The target was a winged helix-turn-helix transcriptional regulator from Deferribacterales, or possibly one domain of it. The site spanned helices, neighbouring loops and the acidic C-terminal tail, and the binder was an antibody Fv.

Target sequence: MNIYDIYAEKLKVLGHPIRLQLVHGLSKKECNVTKISEMMSIPQAIISRHLSLLKNAGIVEGERDKNVICYKVIDEKIRKIVDILMEEEE

Starting design: VH: QVQLVQSGAEVKKPGASVKVSCKAFGYTFTSSMIHWVRQAPGQGLEWVGWINADKGKTNYAQKFQGRVTMTRDTSISTAYMELSRLRSDDTAVYYCARSHLGTWFLDIWGQGTMVTVSS VL: DIQMTQSPSSVSASVGDRVTIACRASESIGNFLNWYQQRPGKAPQLLIYAASNLQSGVPSRFSGSGSGTDFTLTINSLQPEDFATYYCQQYENLPATFGGGTKLEIK

A model of the two together, with the target as the first chain:
């Protein structure tokens, strides 16, 4: 499997408003999915489905820590792309 | 540059209402939460509530529930906080502050709006 | 509501000193704690987020540590511009609450 196949799939999965927003928020080291769900005004069940898609694509990783699942962005190239897209002009 | 600019100082009598505005510059307003935080003279900081600038959902500290209304106008990148039935202990500087959508890191603050409530 | 207790309420120190400011939560807040600096007559500014992460543009002499109920802000090699009041803020439970502040005066 070549690098073009790998990142074409990741970009395809990233190409959704909710998933893009989740990756941006998680890249800022906010790992509390429940707090993110509340502030985004999106039901947790929907957030969980999108996080599962991101996890399956190798973009994020989750681990249950007691009562919560903490997610982080594990693909550094994807994180950098999202940072560029969300850069604020000076 | 990224900044929040608030409306000017207000002097009000007890029982009146005040509406403070907070205009965003230099970033996509709907990508953010706007928090309101107040500071009475010589006192510390007190969180009033937040508004999701994209969806308009609000969350108010229980202390202000029923007296505060937070709104926004996405067409002019502006958030508002209205506080009603004012009393003297509402005298404070009211700050708006931004976080990225879904986060609590208040990384950009407005200059503050002094609201004075006196007879 | 979660109570945040800061100590000391004020401290006087010299340029070059190491200063430590404490913040204690009335119940566990994990790492959901921010630190802010407020210079006289100015709005607060974010220093540290999620207990230990340095905000962009903040000098490396600032650091945060702790989890659960006990947190510290440390300023290494104090500078004249560090004269300010420092606030911790929890966001584990609503309402988000701030500590009472620590006023830092430089001799």
């Amino acid at each position: 499997m070549n690098i073009y196949d790998i990142y074409a799939e990741k970009l395809k999965v990233l190409g959704h408003p909710i998933r893009l927003q989740l990756v941006h928020g998680l890249s800022k080291k906010e790992c509390n999915v429940t707090k993110i769900s509340e502030m985004m005004s999106i039901p947790q069940a929907i957030i969980s489905r999108h996080l599962s898609l991101l996890k399956n694509a190798g973009i994020v990783e989750g681990e249950r820590d007691k009562n919560v699942i903490c997610y982080k962005v594990i693909d550094e190239k994807i994180r950098k792309i999202v940072d560029i897209l969300m850069e604020e002009e000076e | 540059q990224v900044q929040l600019v608030q409306s000017g100082a207000e002097v009000k009598k007890p029982g009146a209402s005040v509406k403070v505005s907070c205009k965003a510059f230099g970033y996509t307003f709907t990508s953010s939460m706007i928090h309101w935080v107040r500071q009475a003279p010589g006192q510390g900081l007190e969180w009033v509530g937040w508004i999701n600038a994209d969806k308009g959902k609000t969350n108010y500290a229980q202390k202000f529930q029923g007296r505060v209304t937070m709104t926004r106008d996405t067409s002019i990148s502006t958030a508002y906080m209205e506080l009603s039935r004012l009393r003297s202990d509402d005298t404070a500087v009211y700050y708006c502050a931004r976080s990225h959508l879904g986060t609590w890191f208040l990384d950009i603050w407005g200059q503050g709006t002094m609201v004075t409530v006196s007879s | 509501d979660i109570q945040m207790t800061q100590s000391p309420s004020s401290v006087s120190a010299s340029v070059g000193d190491r200063v430590t400011i404490a913040c204690r939560a009335s119940e566990s807040i994990g790492n959901f704690l921010n630190w802010y600096q407020q210079r006289p007559g100015k709005a607060p500014q974010l220093l540290i987020y999620a207990a230990s992460n340095l905000q962009s543009g903040v000098p490396s002499r600032f650091s945060g540590s702790g989890s659960g109920t006990d947190f510290t802000l440390t300023i290494n090699s104090l500078q004249p511009e560090d004269f300010a009041t420092y606030y911790c803020q929890q966001y584990e439970n609503l309402p988000a609450t701030f500590g009472g502040g620590t006023k830092l005066e430089i001799k």

All structures and outcomes described here were computed, and none was verified by experiment. Residues are numbered sequentially along each chain, without an antibody numbering scheme.

In the starting model, VH Met33, Trp50 and Trp104 gathered around target Met39, whose backbone formed a hydrogen bond with VH Asn52. VH Lys55 and Lys57 lay against target Ser41. In CDR-H3, Arg98 paired with target Glu88, while His100, Leu101, Thr103 and Phe105 covered target Gln21, His24, Lys28 and Glu30. VL Glu92 made a backbone hydrogen bond to target Lys35.

The first step was VH F105D + VL S52D, and its predicted effect was to strengthen binding. VH Phe105 had rested on target Lys28 and Glu30, whereas the aspartate formed a salt bridge with Lys28, suggesting that a complementary charge suited this lysine better than an aromatic ring. VL position 52 had no stable contact before or after, but VH Thr103 now met target Gly25, and VL Ala50 met target Lys29. The contributions of the two swaps could not be separated, and both entered the running best.

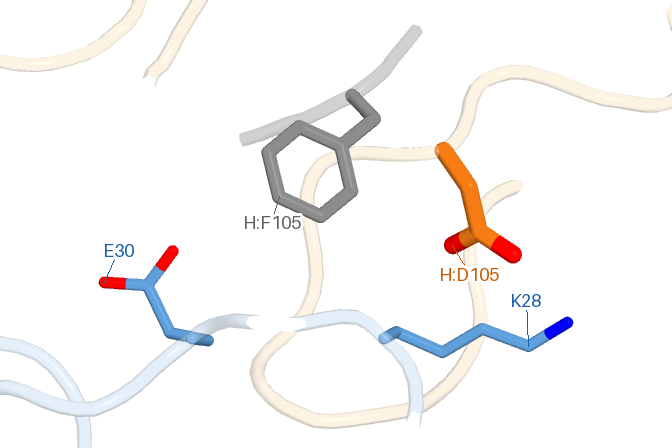
VH F105D beside target Lys28 and Glu30, with the old side chain in gray, the new one in orange and target residues in blue. Only one of the repeated predictions is pictured each time, with dashes for its possible hydrogen bonds; the text follows the consensus of the predictions, so the two can differ.

In the VH R98G variant, predicted binding was far weaker than in the running best. Arg98, at the base of CDR-H3, had formed a salt bridge with target Glu88, and with glycine there the binder could not be placed reliably. Loss of the charge pair and a more flexible loop base were both plausible causes. The arginine was kept.

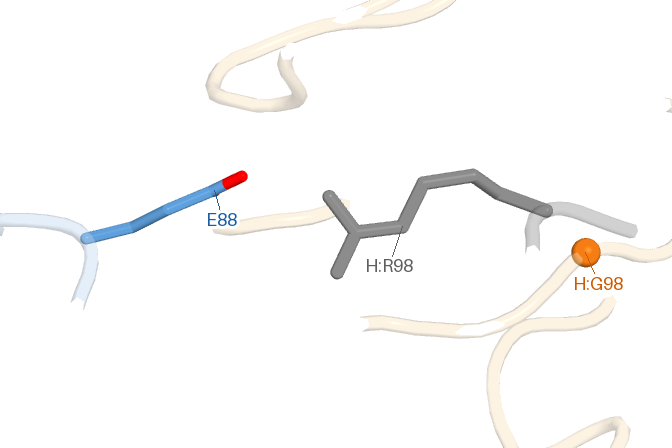
VH R98G with target Glu88.

In terms of modelled binding, VH D105E + VL Y91Q was a large setback from the running best. VH Asp105 had paired with target Lys28, and VL Tyr91 in CDR-L3 had only grazed target Glu30 and Lys35. The variant gave no trustworthy arrangement of the complex. The longer glutamate may have misplaced the charge, or the tyrosine ring may have supported the neighbouring loops. Neither swap was retained.

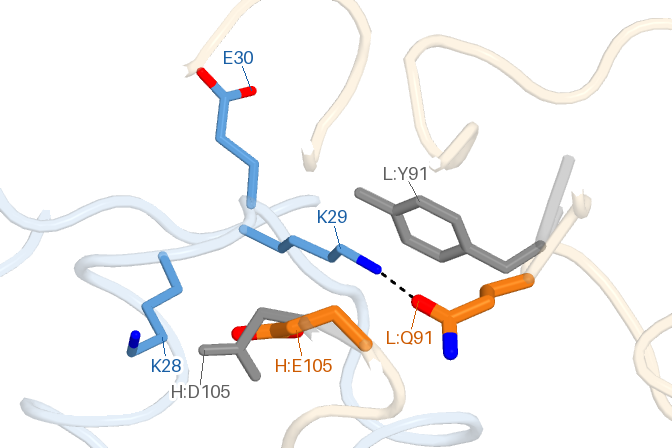
VL Y91Q and VH D105E with target Lys28, Lys29 and Glu30.

The next step was VH G102Y + VL N93V. Relative to the running best, predicted affinity was sharply lowered. VH Gly102 had sat just within reach of target Glu30, Met39 and Met40, and VL Asn93 had brushed target Lys35. No dependable binding mode remained, and the pair was dropped. A tyrosine could have crowded CDR-H3 or prevented a turn that needed glycine, although the VL swap may also have contributed.

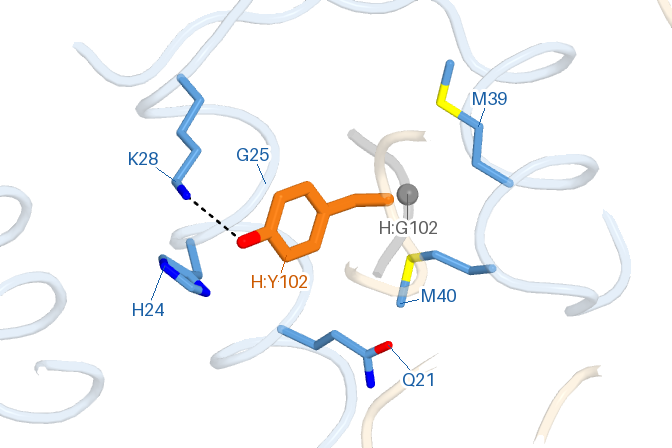
VH G102Y with target Gln21, His24, Gly25, Lys28, Met39 and Met40.

Variant VH G26Y + VL E92D behaved in the prediction as a poorer binder and was set aside. VH Gly26 in CDR-H1 had lightly touched target Glu88, and the tyrosine found no lasting partner. VL Asp92 preserved both the backbone hydrogen bond and the salt bridge that glutamate made with target Lys35 in the running best. These small contact changes did not explain the decline.

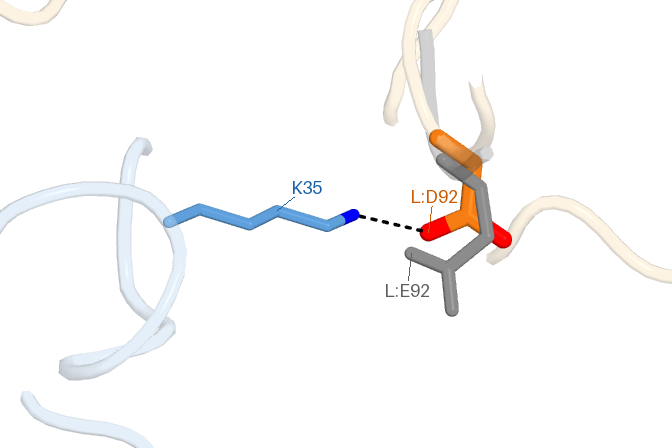
VL E92D with target Lys35.

What VH R98N + VH G102Y did to computed binding was weaken it greatly, so the running best stood. The binder again lacked a reliable position on the target. Neutral asparagine could not reproduce the salt bridge to target Glu88, and tyrosine added bulk where glycine had skirted target Glu30, Met39 and Met40. Both positions had featured in earlier large losses, and either swap could have been responsible.

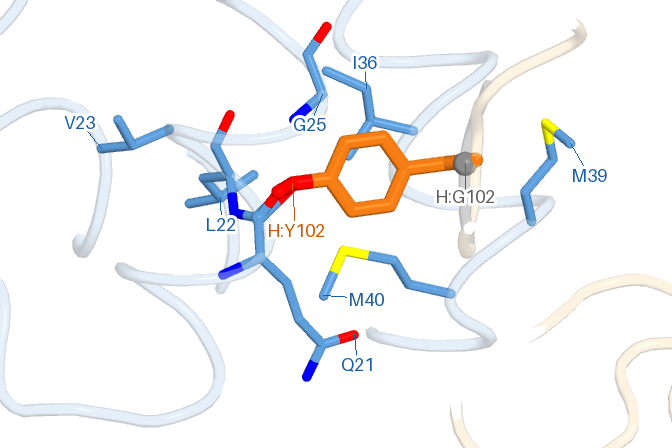
VH G102Y amid target residues including Gln21, Gly25, Ile36, Met39 and Met40.

In the VL N53S variant, the association with the target was predicted to be stronger than in the running best. Asn53 in CDR-L2 had made only glancing contact with target Lys29, whereas serine formed a hydrogen bond to it. The shorter side chain probably placed its oxygen better for the lysine. VH Thr103 lost its contact with target Gly25, apparently an affordable cost, and the swap was carried forward.

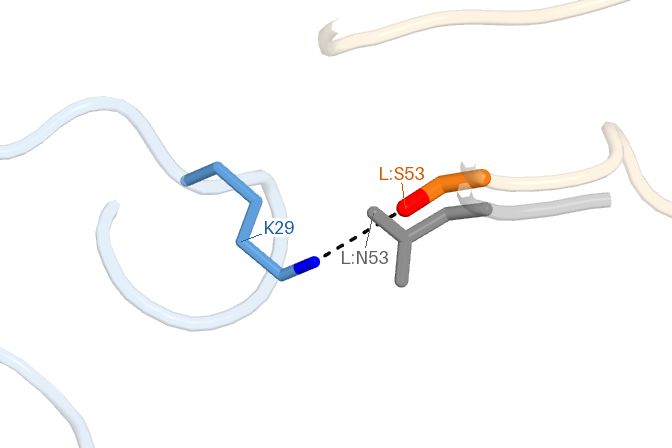
VL N53S with target Lys29.

In terms of predicted binding, VH M33L fell behind the running best. Both methionine and leucine at this CDR-H1 position lay against target Met39, so no lost contact accounted for the result. The flexible, unbranched methionine may have fitted its partner more closely than branched leucine, and it was retained.

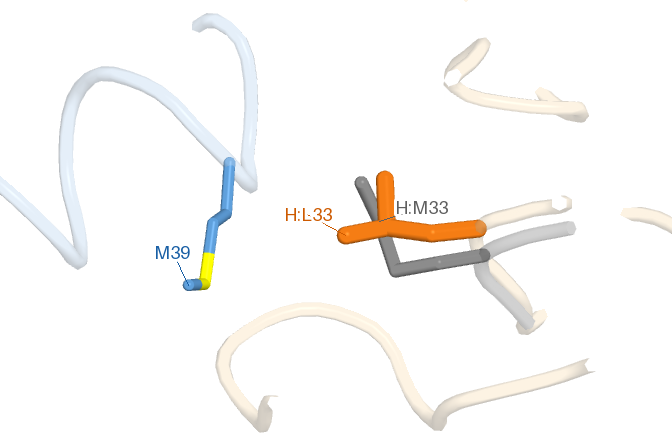
VH M33L with target Met39.

The following step combined VH M33L + VL A96P. Expected affinity dropped far below that of the running best, and neither swap was kept. VH Leu33 still met target Met39, and VL position 96 had no persistent target contact in either form, yet VH Thr103 came away from target Glu30. Since leucine alone had cost less, the proline probably added to the damage, perhaps by reshaping CDR-L3 and disturbing the adjacent CDR-H3.

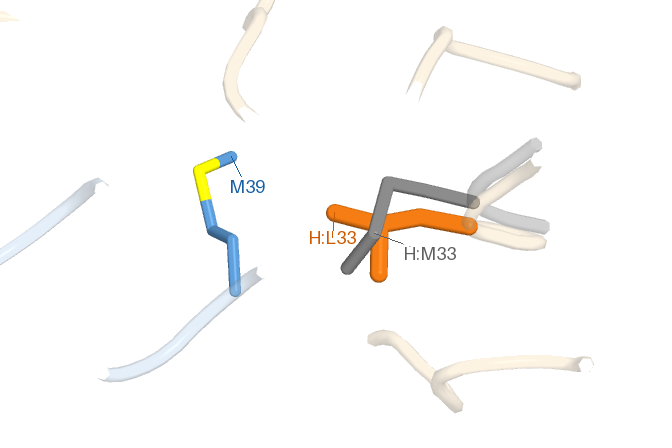
The VH M33L swap beside target Met39.

Variant VH W50E + VL Y91V was modelled as a severely compromised binder and was discarded. VH Trp50 in CDR-H2 had covered target Glu38 and Met39, while VL Tyr91 lay at the fringe of target Glu30 and Lys35. The new complex was too uncertain to interpret. Replacing a broad ring with an acid near Glu38 could have removed packing and introduced repulsion, though the loss of the VL ring may also have mattered.

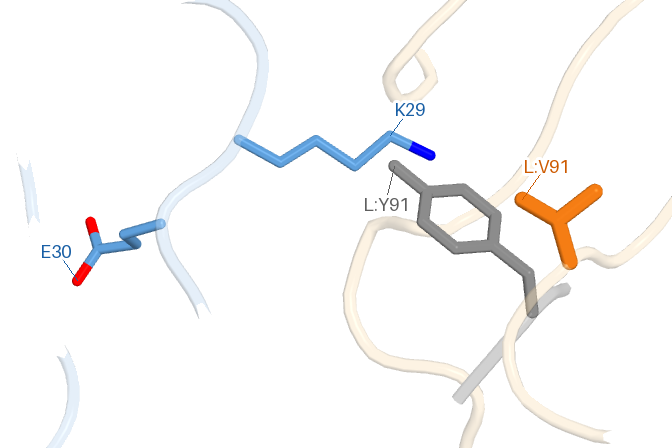
VL Y91V with target Lys29 and Glu30.

The predicted effect of VH T103S + VL A50N was to weaken binding greatly. VH Thr103 had fitted against target Lys28 and Glu30, but serine, lacking the methyl group, merely brushed target Met39. VL Asn50 kept alanine's contact with target Lys29 and added a hydrogen bond to the backbone of target Lys28, while VL Ser53 lost its bond to Lys29. The new bond apparently did not repay these losses, and the running best was unchanged.

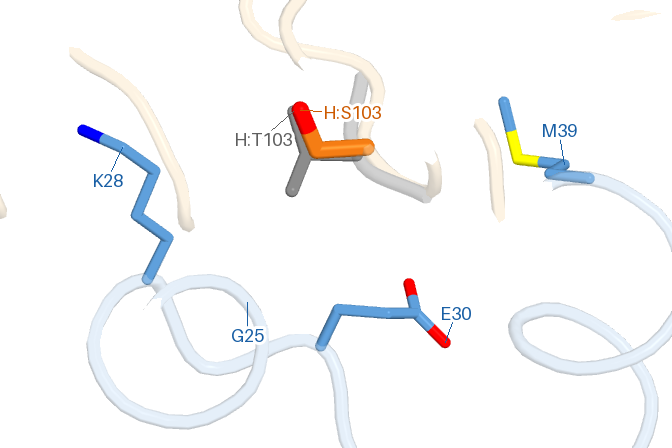
VH T103S with target Gly25, Lys28, Glu30 and Met39.

In the VH Y27R + VL N31I variant, computed binding was stronger than in the running best. VH Tyr27 had leaned on target Glu88, and arginine made no consistent contact despite the acidic tail nearby. In CDR-L1, Ile31 reached target Lys29, which asparagine had not engaged, and VH Trp104 gained a backbone hydrogen bond to target Glu30. Nonpolar packing along the lysine's hydrocarbon stem was a plausible source of the gain, but neither swap was tested alone. Both joined the running best.

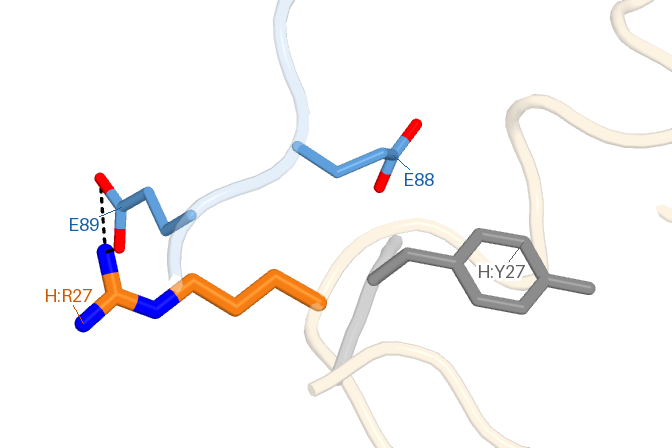
VH Y27R with target Glu88 and Glu89.

In terms of expected binding, VH N52M + VL E92K was far inferior to the running best. VH Asn52 had formed hydrogen bonds with the backbone of target Met39 and Met40, which a methionine side chain could not replace. VL Glu92 had paired with target Lys35, where lysine would bring like charges together. Either change could explain why no convincing complex emerged, and both were rejected.

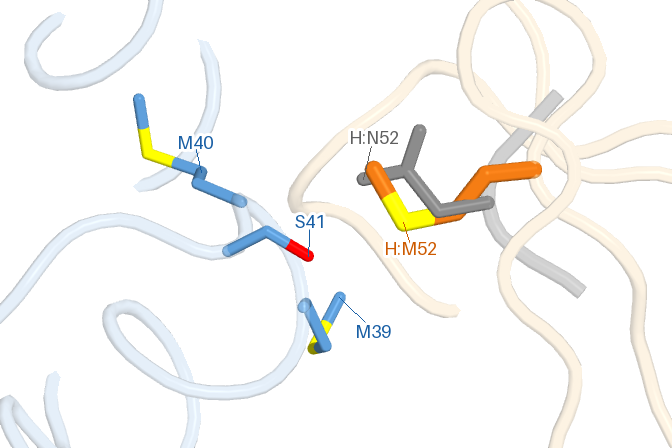
VH N52M with target Met39, Met40 and Ser41.

Another step introduced VL F32A + VL E92Y. Relative to the running best, modelled affinity was lowered. Alanine gave up the faint contacts of VL Phe32 with target Lys29 and Cys31, and VL Tyr92 kept the backbone hydrogen bond to target Lys35 but not the salt bridge. Target Glu30 lost its bond with VH Trp104 while gaining packing and a hydrogen bond from VL Tyr91, and VH Arg27 reached target Glu89. These additions seemed insufficient compensation, and the pair was not adopted.

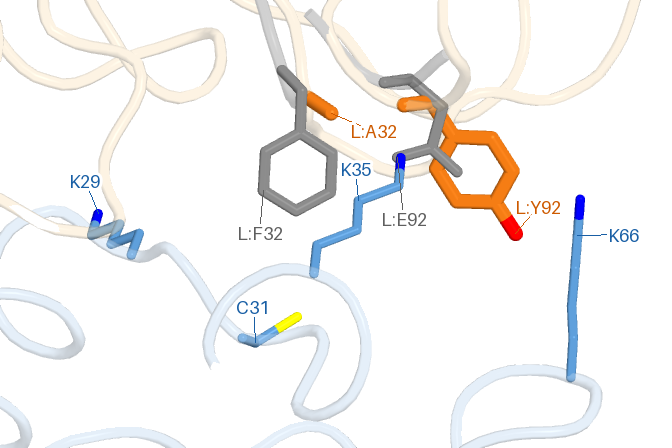
VL E92Y and VL F32A with target Lys29, Cys31, Lys35 and Lys66.

Variant VL E92D behaved in the prediction as roughly equivalent to the running best, which kept its glutamate. Aspartate maintained both interactions with target Lys35, suggesting that charge mattered more here than length. This also pointed to VH G26Y as the likelier cause of the earlier loss with VH G26Y + VL E92D, although the surrounding sequence had since changed.

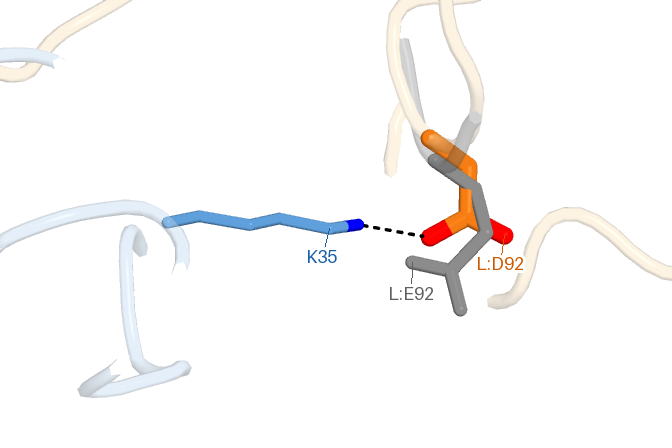
The VL E92D swap beside target Lys35.

What VH T28Q did to predicted binding was leave it about as it was. Neither threonine nor glutamine at this CDR-H1 position held a stable contact with the target, consistent with an exchange of polar residues outside the working interface. Threonine stayed.

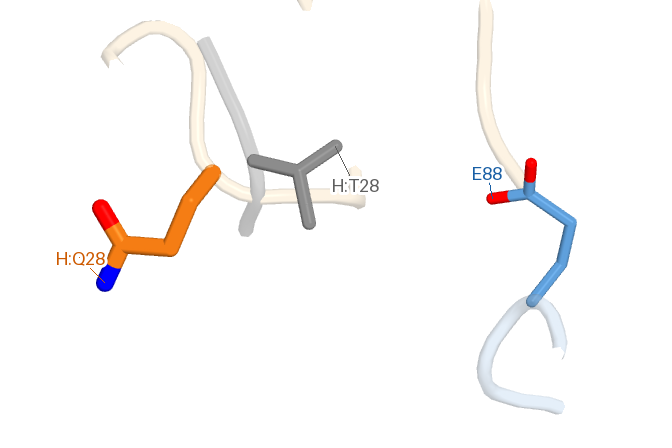
VH T28Q with target Glu88.

In the VH W50V variant, the computed hold on the target was much weaker than in the running best. Valine reached neither target Glu38 nor Met39, both of which tryptophan had covered. VH Met33 also lost target Met39, VH Asn52 lost its bond to the target Met40 backbone, and VH Lys57 left target Ser41, with only a backbone hydrogen bond from VL Tyr91 to target Lys35 gained. The large ring therefore appeared to seat its neighbours as well as make its own contacts, and it was kept.

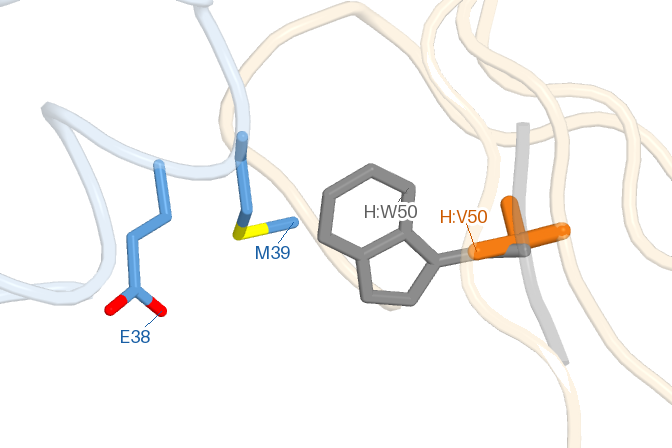
VH W50V with target Glu38 and Met39.

The best design of the series carried VH Y27R + F105D and VL N31I + S52D + N53S. It was predicted to bind far better than the starting design, and its interface was modelled with confidence. VL Asp52, which had no partner when introduced, formed a salt bridge with target Lys29 in this complex.

Final design: VH: QVQLVQSGAEVKKPGASVKVSCKAFGRTFTSSMIHWVRQAPGQGLEWVGWINADKGKTNYAQKFQGRVTMTRDTSISTAYMELSRLRSDDTAVYYCARSHLGTWDLDIWGQGTMVTVSS VL: DIQMTQSPSSVSASVGDRVTIACRASESIGIFLNWYQQRPGKAPQLLIYAADSLQSGVPSRFSGSGSGTDFTLTINSLQPEDFATYYCQQYENLPATFGGGTKLEIK

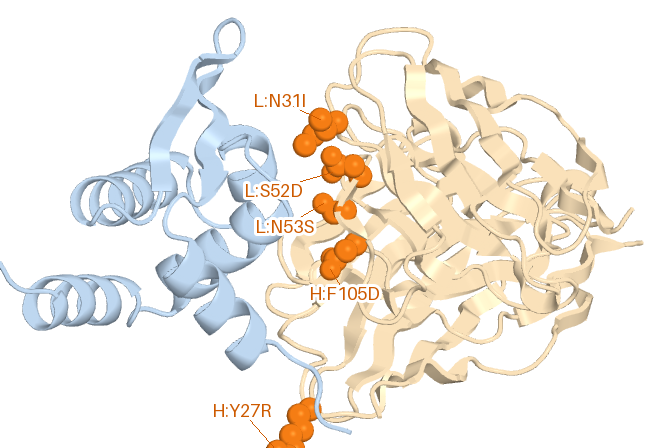
The whole final complex, with the target in pale blue, the binder in pale orange and side chains that differ from the start as orange spheres.

Taken together, the predictions favored a binder that enclosed target Met39 with large nonpolar side chains and met the nearby charges with complementary partners. Around Met39, this meant tryptophan at VH 50 and methionine at VH 33, accompanied by VH Trp104 and by VH Asn52 bonding to the target backbone. The favored designs placed aspartate at VH 105 opposite target Lys28, either acid at VL 92 opposite target Lys35, and arginine at VH 98 opposite target Glu88. Target Lys29 was best served by a small hydrogen-bonding residue at VL 53, alongside an acid at VL 52 and nonpolar residues at VL 31 and 50.

The predictions disfavored shrinking VH Trp50, exchanging VH Met33 for leucine and removing VH Arg98. On the less direct evidence of paired swaps, they also argued against bulk at VH Gly102, trimming VH Thr103, proline at VL 96, replacing VL Tyr91 or VH Asn52, and removing or reversing the charge at VL 92.